Shaping an antibody against L-rhamnose 1-epimerase

This site on L-rhamnose 1-epimerase poses a mixed chemical problem. Its largely helical surface sets aromatic rings and prolines beside several acidic side chains and an arginine, so a binder must cover nonpolar patches while accommodating charges of both signs.

The target sequence is: MQRIAQVARLLPELREQYLALHSEVWPGVESTLRAAHIRNYSIFLHGDMLFAYYEYHGQDFAADLDTIKDDPETQRWWTFTDPCQVPWPDSATGSRWADLPEIWHLGDDPSPTAEES

The starting antibody Fv is: VH: EVQLVQSGAEVKKPGESLKISCKGSGYTSTRVIIGWVRQMPGKGLEWMGDILPSVGDATYSEKFKVQVTISADKSISTAYLQWSSLKASDTAMYYCAREGEEEETSSYFGLDYWGQGTLVTVSS VL: DIVMTQTPLSLSVTPGQPASISCRSSQSLLKGETDNYLHWYLQKPGQSPQLLIYKASNRFSGVPDRFSGSGSGTDFTLKISRVEAEDVGVYYCSQLRKPTITFGQGTKVEIK

This is the structural model for those sequences.
């Protein structure tokens, strides 16, 4: 399982449109994400900054990302969401989302069996 | 029944502005996309762009994105196509069409219902 | 953009005879194993276009069963098993595989 965190920026004048889109995400977009083994996907907002978090539970992340990119309903969805976002600063590709490095993680509780010996 | 009713034919002079309408009825989905398609006299069909009226987001063909404005008023289920300055080359039939949501597995397939068309004639 | 090429561009058919129209795309329209994002429309004289076939082979509501679609990937065919006078008009294929919708040039079908 991999944890992914990303950041993006909204155009201030299109912020409300972005929020309206996410009040009813299209079923084909959701099913495509689930089929790509993505879980616990959240997008948080502060000002015009978006913060996304999700978990990947598959075997080949690059291949599963390609299946998302190839989905026609997801591609149509992006034609409405992409204009609401600005390219992320310092992105060589003009990407709207920038990956955030994980600097710390609180794991699960220690196993009781580790303390018995 | 799904219906798309367009505003009537227009006769205009070059340089004039124009806004034509497409009113939808017979469906309640907020995920419905309304597209605009141009047909020049004796020619084929050209997709101009579309709009998600529930949100107001429009997408444009590269060919048309600086030539027209697509907008909507969701309170009256109406999409619009607008020119700020018409040219003689804008003479054409303009259709609106709905991108369908009839199947369980896909919300977006084919342009399933079309308006009756709005003939725009631009001449001196 | 995905280029859609129709052949023939014009077709004269004796009433009651079959007709076949080919549509080729510059890129595959197939998603997964079975979903081809290819649609067929008929524009009868003086009328708006109407959807006939969606996703290569599915007849839209109210379309007679003499119309059938087949093909996959880049090569698609619309067949009319027995052409009737009401079938005259221009047939268009289109793709929604990519967000930019494109149409073929059209195939005019006439009765001779």
């Amino acid at each position: 399982m991999q944890r992914i965190a990303q950041v993006a920026r909204l155009l201030p004048e299109l912020r409300e449109q972005y929020l309206a889109l996410h009040s009813e995400v299209w079923p084909g977009v959701e099913s495509t994400l689930r089929a790509a083994h993505i879980r616990n996907y959240s997008i948080f907002l502060h000002g015009d900054m978006l913060f996304a978090y999700y978990e990947y539970h598959g075997q080949d992340f690059a291949a599963d990302l390609d299946t998302i990119k190839d989905d026609p309903e997801t591609q149509r969805w992006w034609t409405f969401t992409d204009p609401c976002q600005v390219p992320w600063p310092d992105s060589a590709t003009g990407s709207r989302w920038a990956d955030l490095p994980e600097i710390w993680h609180l794991g699960d509780d220690p196993s009781p069996t580790a303390e018995e010996s | 029944e799904v219906q798309l009713v367009q505003s009537g034919a227009e006769v205009k002079k070059p340089g004039e502005s124009l806004k034509i309408s497409c009113k939808g009825s017979g469906y309640t989905s907020t995920r419905v996309i309304i597209g605009w398609v141009r047909q020049m006299p004796g020619k084929g069909l050209e997709w101009m762009g579309d709009i998600l009226p529930s949100v107001g987001d429009a997408t444009y063909s590269e060919k048309f994105k600086v030539q027209v404005t697509i907008s909507a008023d969701k309170s009256i289920s109406t999409a619009y196509l607008q020119w700020s300055s018409l040219k003689a080359s804008d003479t054409a039939m303009y259709y609106c069409a709905r991108e369908g949501e009839e199947e369980e597995t896909s919300s977006y397939f084919g342009l399933d219902y079309w308006g009756q068309g709005t003939l725009v004639t631009v001449s001196s | 953009d995905i280029v859609m090429t129709q052949t023939p561009l014009s077709l004269s058919v004796t009433p009651g005879q079959p007709a076949s129209i080919s549509c080729r795309s510059s890129q595959s329209l197939l998603k997964g194993e079975t979903d081809n994002y290819l649609h067929w429309y008929l524009q009868k004289p003086g009328q708006s276009p109407q959807l006939l076939i969606y996703k290569a082979s599915n007849r839209f509501s109210g379309v007679p069963d003499r119309f059938s679609g087949s093909g996959s990937g880049t090569d698609f065919t619309l067949k009319i098993s027995r052409v009737e006078a009401e079938d005259v008009g221009v047939y268009y294929c289109s793709q929604l595989r990519k967000p930019t919708i494109t149409f073929g040039q059209g195939t005019k079908v006439e009765i001779k």

All structures and outcomes here are computed rather than measured, with each mutation judged by how the modelled interface responds. Antibody residues carry H: for the heavy chain or L: for the light chain and are numbered sequentially along each chain, not by an antibody scheme. Target residues have no prefix. The parent sequence is always the best design so far.

1. Is binding worse or better with I to Y at position H:33? Far worse, the prediction says. In the parent sequence, this CDR-H1 isoleucine rests against F80. The variant cannot be placed reliably on the target, so the tyrosine's contacts are unknown, but its larger ring may not fit the available space. The isoleucine stays.

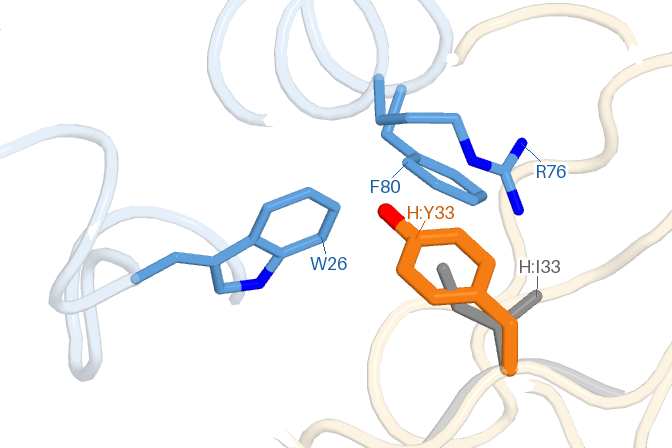
I to Y at position H:33 is overlaid on the parent's pose, with the old side chain gray, the new one orange and target residues W26, R76 and F80 blue. Only one of the repeated predictions is pictured each time, with dashes for its possible hydrogen bonds; some don't hold up in repeat predictions, and the text doesn't count them.

2. Is the variant with L to K at position H:52 a stronger binder? No, it is predicted to be far weaker. The CDR-H2 leucine also lies against F80, and with lysine no dependable complex emerges. A charged amine is probably a poor substitute for hydrocarbon in this nonpolar spot, and the mutation is dropped.

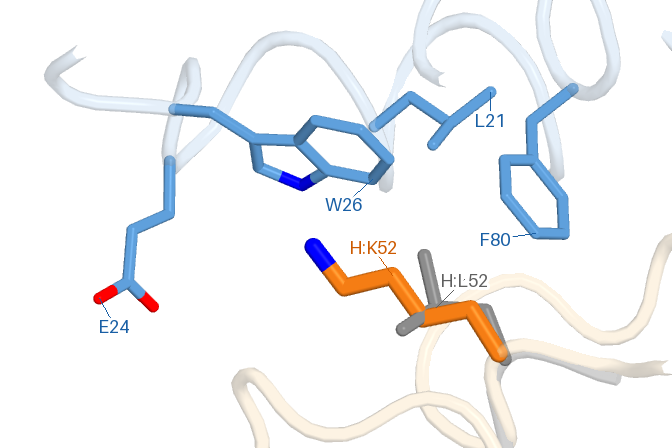
L to K at position H:52 is overlaid on the parent's pose near L21, E24, W26 and F80.

3. What is the net effect of Y to R at position L:37? A large net loss in predicted binding. The CDR-L1 tyrosine touches P72, whereas the arginine variant has no trustworthy binding arrangement. A long, positively charged side chain may be hard to accommodate beside the proline. The parent sequence stands.

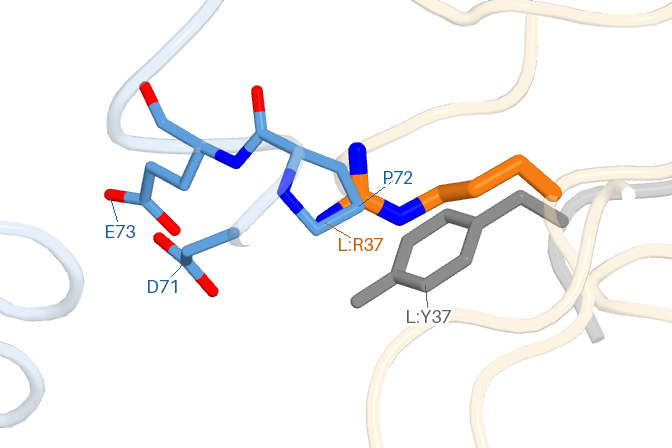
Y to R at position L:37 is overlaid on the parent's pose near D71, P72 and E73.

4. Does R to K at position L:97 outperform the parent sequence? No, it underperforms badly in the model. The CDR-L3 arginine forms a salt bridge with D70, hydrogen bonds to that residue's backbone and leans on P72. The variant's placement is uncertain. Lysine keeps the charge, but its amine presumably cannot serve side chain and backbone together as the broad guanidinium group does. The arginine is retained.

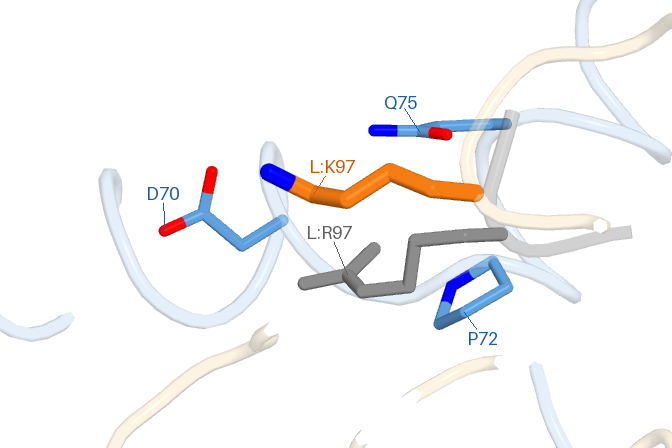
R to K at position L:97 is shown with D70, P72 and Q75.

5. How is the effect of D to M at position H:57 best described? Highly favourable: predicted binding improves greatly. The CDR-H2 aspartate meets only F80, while methionine reaches Q17, F80, P83 and C84. Elsewhere, H:T59 gains contact with F80, and L:P99 with R76. A flexible, nonpolar side chain likely suits this mostly hydrophobic patch better than a carboxylate, which is costly to strip of water. This variant becomes the parent sequence.

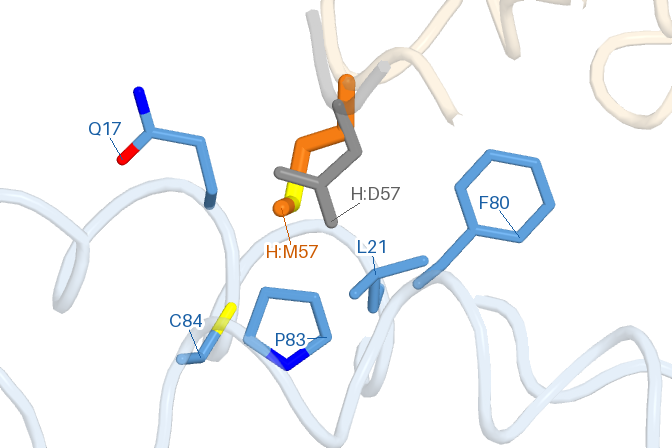
D to M at position H:57 is shown with Q17, L21, F80, P83 and C84.

6. How does S to G at position H:107 look for binding? Unremarkable, with predicted binding about unchanged. The CDR-H3 serine has no consistent partner, and glycine only grazes E73. H:R31 gains a salt bridge to E24 while L:P99 loses contact with R76. The serine apparently contributes little that can be lost, and the mutation is not kept.

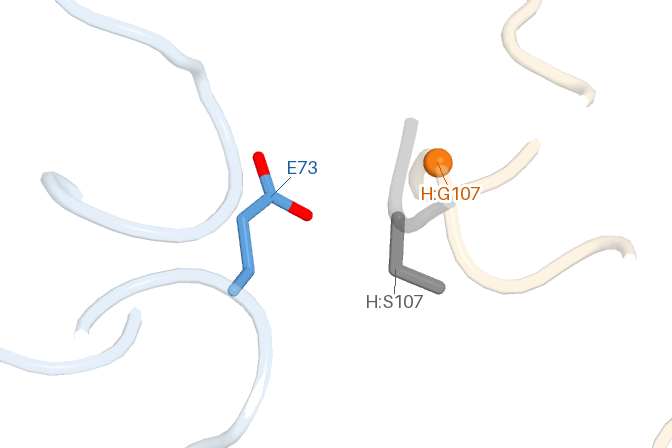
S to G at position H:107 appears beside E73.

7. Is binding worse or better with E to L at position H:99? Better, by prediction. The CDR-H3 glutamate's salt bridge with R76 gives way to leucine packing against the same residue. H:R31 gains a salt bridge to E73 and the H:Y108 backbone hydrogen bonds to it, though L:K31 loses its packing against D71. Since H:D50 already pairs with R76, another acid may not repay the cost of burial. The leucine is carried forward.

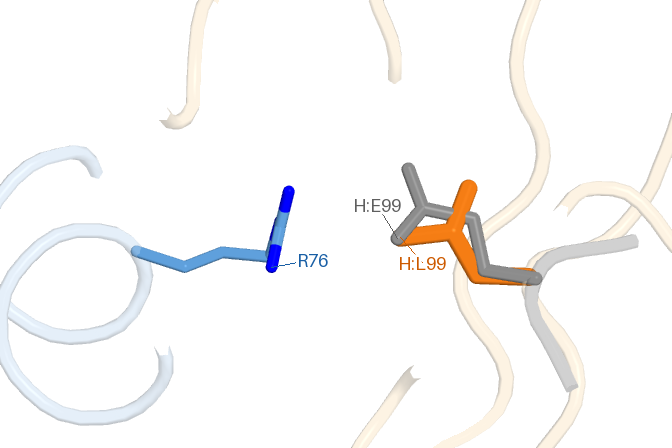
E to L at position H:99 appears beside R76.

8. Does K to Y at position L:31 make a stronger binder? No, it is expected to bind about as well. The CDR-L1 lysine forms a salt bridge with D71 and touches P72; tyrosine hydrogen bonds to D71 and lies against both. H:S107 also settles against E73 as H:S106 leaves P27. The exchanges seem to balance, and the parent sequence is unchanged.

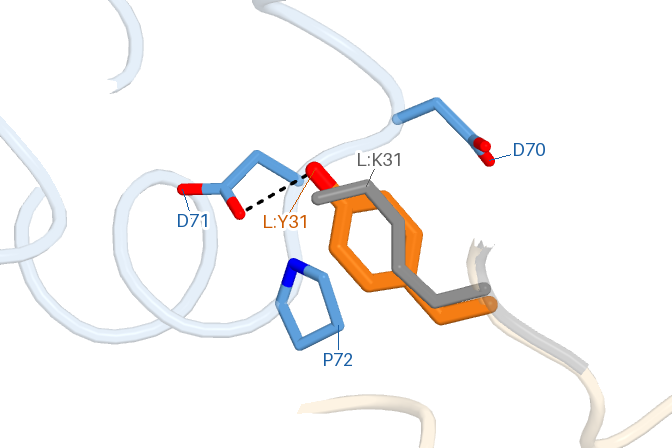
K to Y at position L:31 is shown with D70, D71 and P72.

9. What is the net effect of S to T at position H:107? Essentially none on computed binding. Serine brushes G28 and E73 in the current parent, and threonine makes fuller contact with E73. An extra methyl group is apparently too little to matter, so the mutation is set aside.

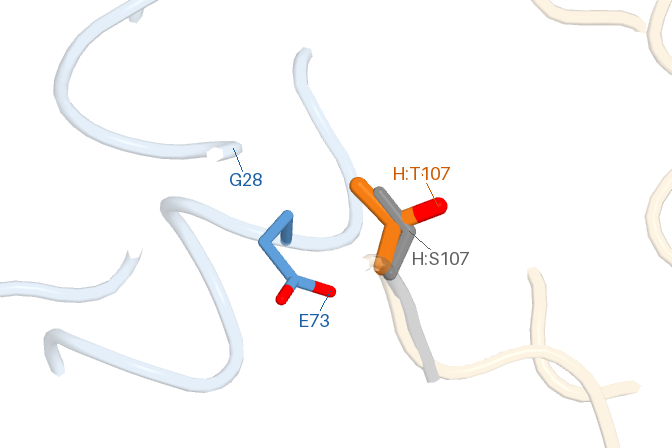
S to T at position H:107 is shown with G28 and E73.

10. Does Y to L at position H:108 outperform the parent sequence? No, they perform alike in the model. Tyrosine lies against W26 and E73, with a hydrogen bond from its backbone to E73, while leucine contacts R76 instead. The salt bridge from H:R31 to E73 also goes. New hydrogen bonds may compensate: H:T105 and H:S106 engage the G28 backbone, and the L:P99 backbone engages R76. The tyrosine remains.

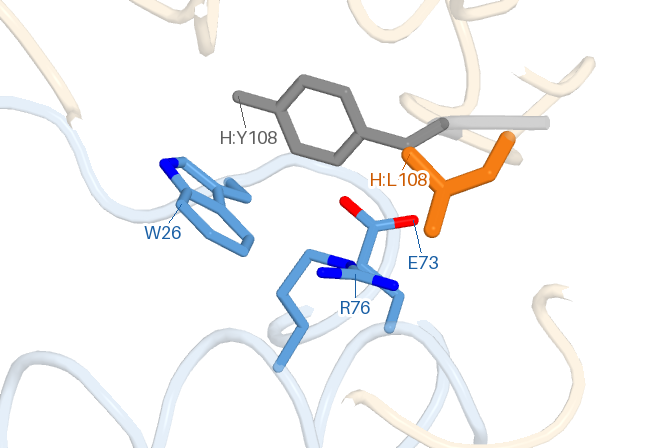
Y to L at position H:108 is shown with W26, E73 and R76.

11. What kind of effect does V to I at position H:55 have? A neutral one: predicted binding is much the same. The CDR-H2 valine touches Q17, A20 and L21 along a helix, whereas isoleucine meets only L21. Nonpolar contact with L21 may be enough here. The valine is kept.

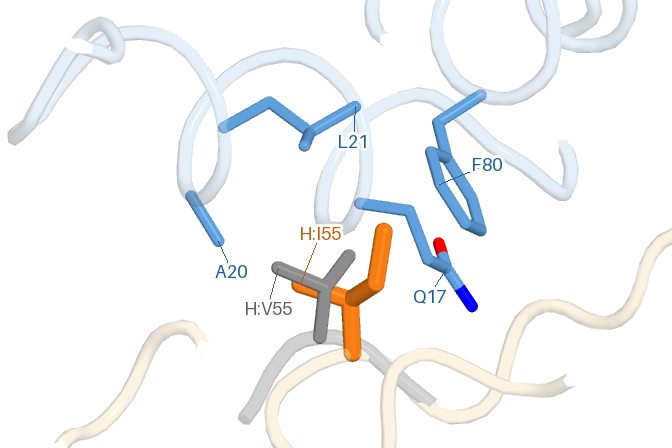
V to I at position H:55 is shown with Q17, A20, L21 and F80.

12. How does L to H at position H:99 look? Unremarkable, as modelled binding holds level. Histidine sits against R76 as leucine does, although H:R31 loses its salt bridge to E73 and H:I33 its contact with F80. The position seems to accept different largely uncharged side chains that can lie along the arginine. Leucine stays.

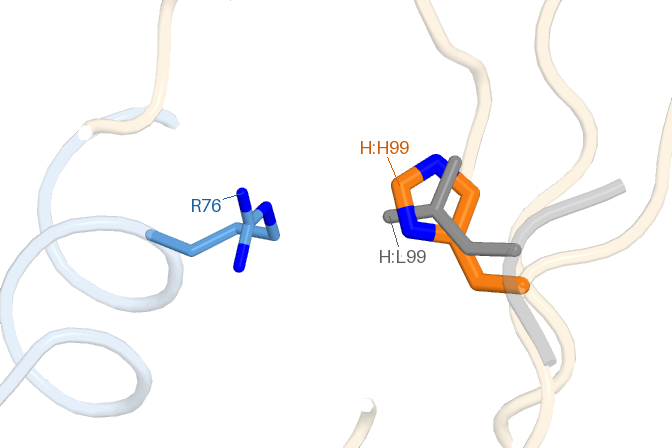
L to H at position H:99 appears beside R76.

13. Is binding worse or better with S to G at position H:106? Neither; the prediction hardly moves. The CDR-H3 serine rests on P27, while glycine only skims E73, and L:K31 trades its salt bridge with D71 for simple packing. Neither lost interaction appears essential, and the parent sequence stands.

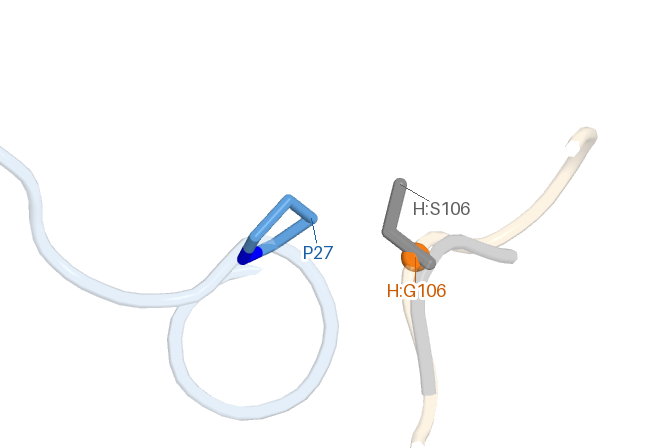
S to G at position H:106 appears beside P27.

14. Is a variant combining S to R at position H:107, K to Y at position L:31 and L to T at position L:96 a stronger binder? Yes, it is predicted to be stronger. Where serine only brushes G28 and E73, H:R107 packs against both, hydrogen bonds to T32 and the G28 backbone, and forms a salt bridge with D71. L:Y31 replaces lysine's salt bridge to D71 with a hydrogen bond and packing, and still touches P72. L:L96 grazes P72 and R76, and its replacement grazes only R76. Meanwhile H:R31 loses contact with P27. Arginine's reach and charge plausibly suit this acidic region, and the tyrosine alone is neutral in trial 8, but the gain cannot be assigned to any single mutation. All three are carried forward.

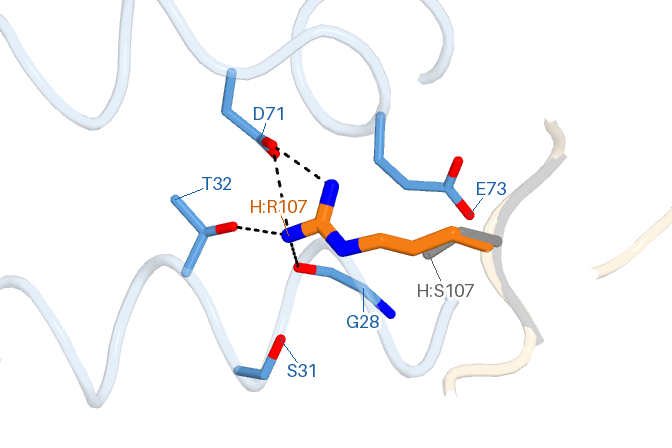
S to R at position H:107 is shown with G28, S31, T32, D71 and E73.

15. What is the net effect of R to Y at position H:31, L to D at position H:99 and R to M at position H:107 together? A net loss in predicted binding. H:Y31 keeps contact with W26 and adds E24 and P27, but gives up the salt bridge to E73. H:D99 loses leucine's contact with R76 and finds no lasting partner. H:M107 touches only E73, without arginine's polar bonds. H:T30 gains packing against E24, while H:Y108 loses its hold on W26 and E73. Removing positive charges and adding an acid near an acidic surface is a likely cause, though the individual effects cannot be separated. None is kept.

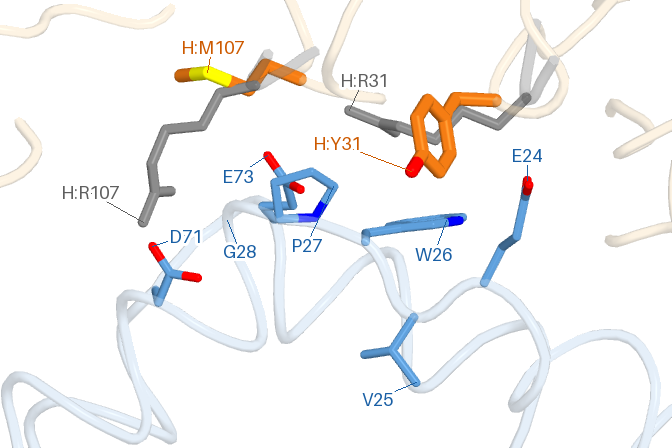
R to M at position H:107 and R to Y at position H:31 are shown with E24, W26, P27, G28, D71 and E73.

16. Does Y to V at position L:37 outperform the parent sequence? No, their predicted binding is alike. Tyrosine reaches P72, while the shorter valine makes no regular contact with the target. That contact therefore seems dispensable here, suggesting that the loss in trial 3 comes from introducing arginine more than from removing the ring. The tyrosine stays.

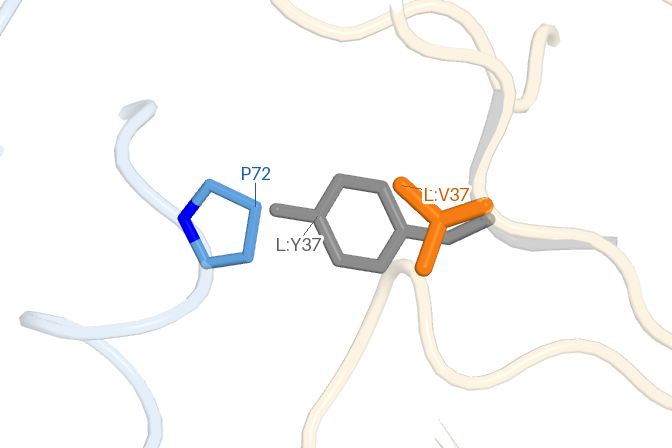
Y to V at position L:37 appears beside P72.

17. How is the effect of Y to L at position L:37 best described? Neutral: computed binding is essentially unaltered. Leucine takes over tyrosine's contact with P72, consistent with a position that tolerates uncharged side chains of several sizes. The mutation is not adopted.

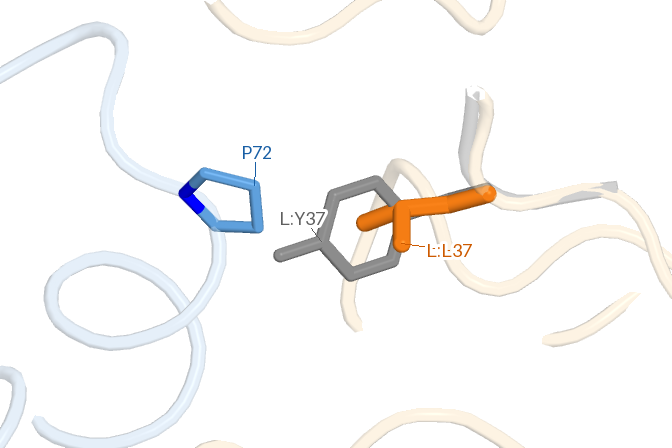
Y to L at position L:37 appears beside P72.

The best design overall comes from trial 14 and is predicted to bind far better than the start. It carries H:M57, H:L99, H:R107, L:Y31 and L:T96, and its interface is modelled with confidence.

Its sequence is: VH: EVQLVQSGAEVKKPGESLKISCKGSGYTSTRVIIGWVRQMPGKGLEWMGDILPSVGMATYSEKFKVQVTISADKSISTAYLQWSSLKASDTAMYYCARLGEEEETSRYFGLDYWGQGTLVTVSS VL: DIVMTQTPLSLSVTPGQPASISCRSSQSLLYGETDNYLHWYLQKPGQSPQLLIYKASNRFSGVPDRFSGSGSGTDFTLKISRVEAEDVGVYYCSQTRKPTITFGQGTKVEIK

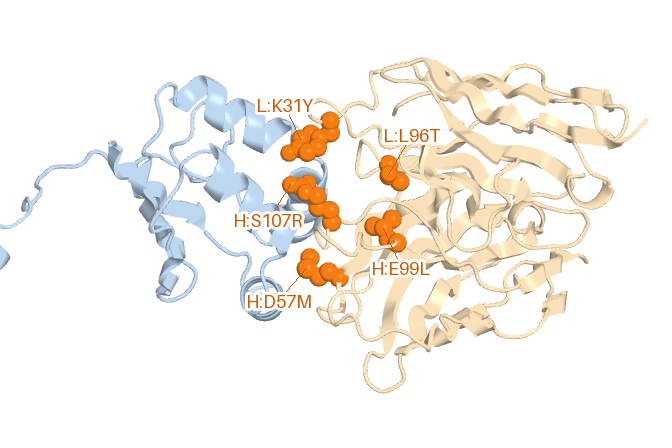
The whole final complex shows the target in pale blue and the binder in pale orange, with side chains that differ from the start as orange spheres.

Against this target, the predictions favour nonpolar side chains around F80: isoleucine at H:33, leucine at H:52 and methionine at H:57, which gives the largest gain. Beside R76, they favour an uncharged packing residue at H:99, with H:D50 supplying the salt bridge. Along the acidic stretch from D70 to E73, they favour arginine at L:97 and, as part of a combination, arginine at H:107, while H:R31 pairs with E73. Positions H:55, H:106, H:108 and L:31 tolerate the substitutions tried, and L:37 accepts tyrosine, valine or leucine.

The predictions argue against a bulky tyrosine at H:33, lysine at H:52, arginine at L:37 and acids at H:57 or H:99. They also argue against lysine at L:97, where the shape and hydrogen bonding of arginine appear to matter in addition to its charge.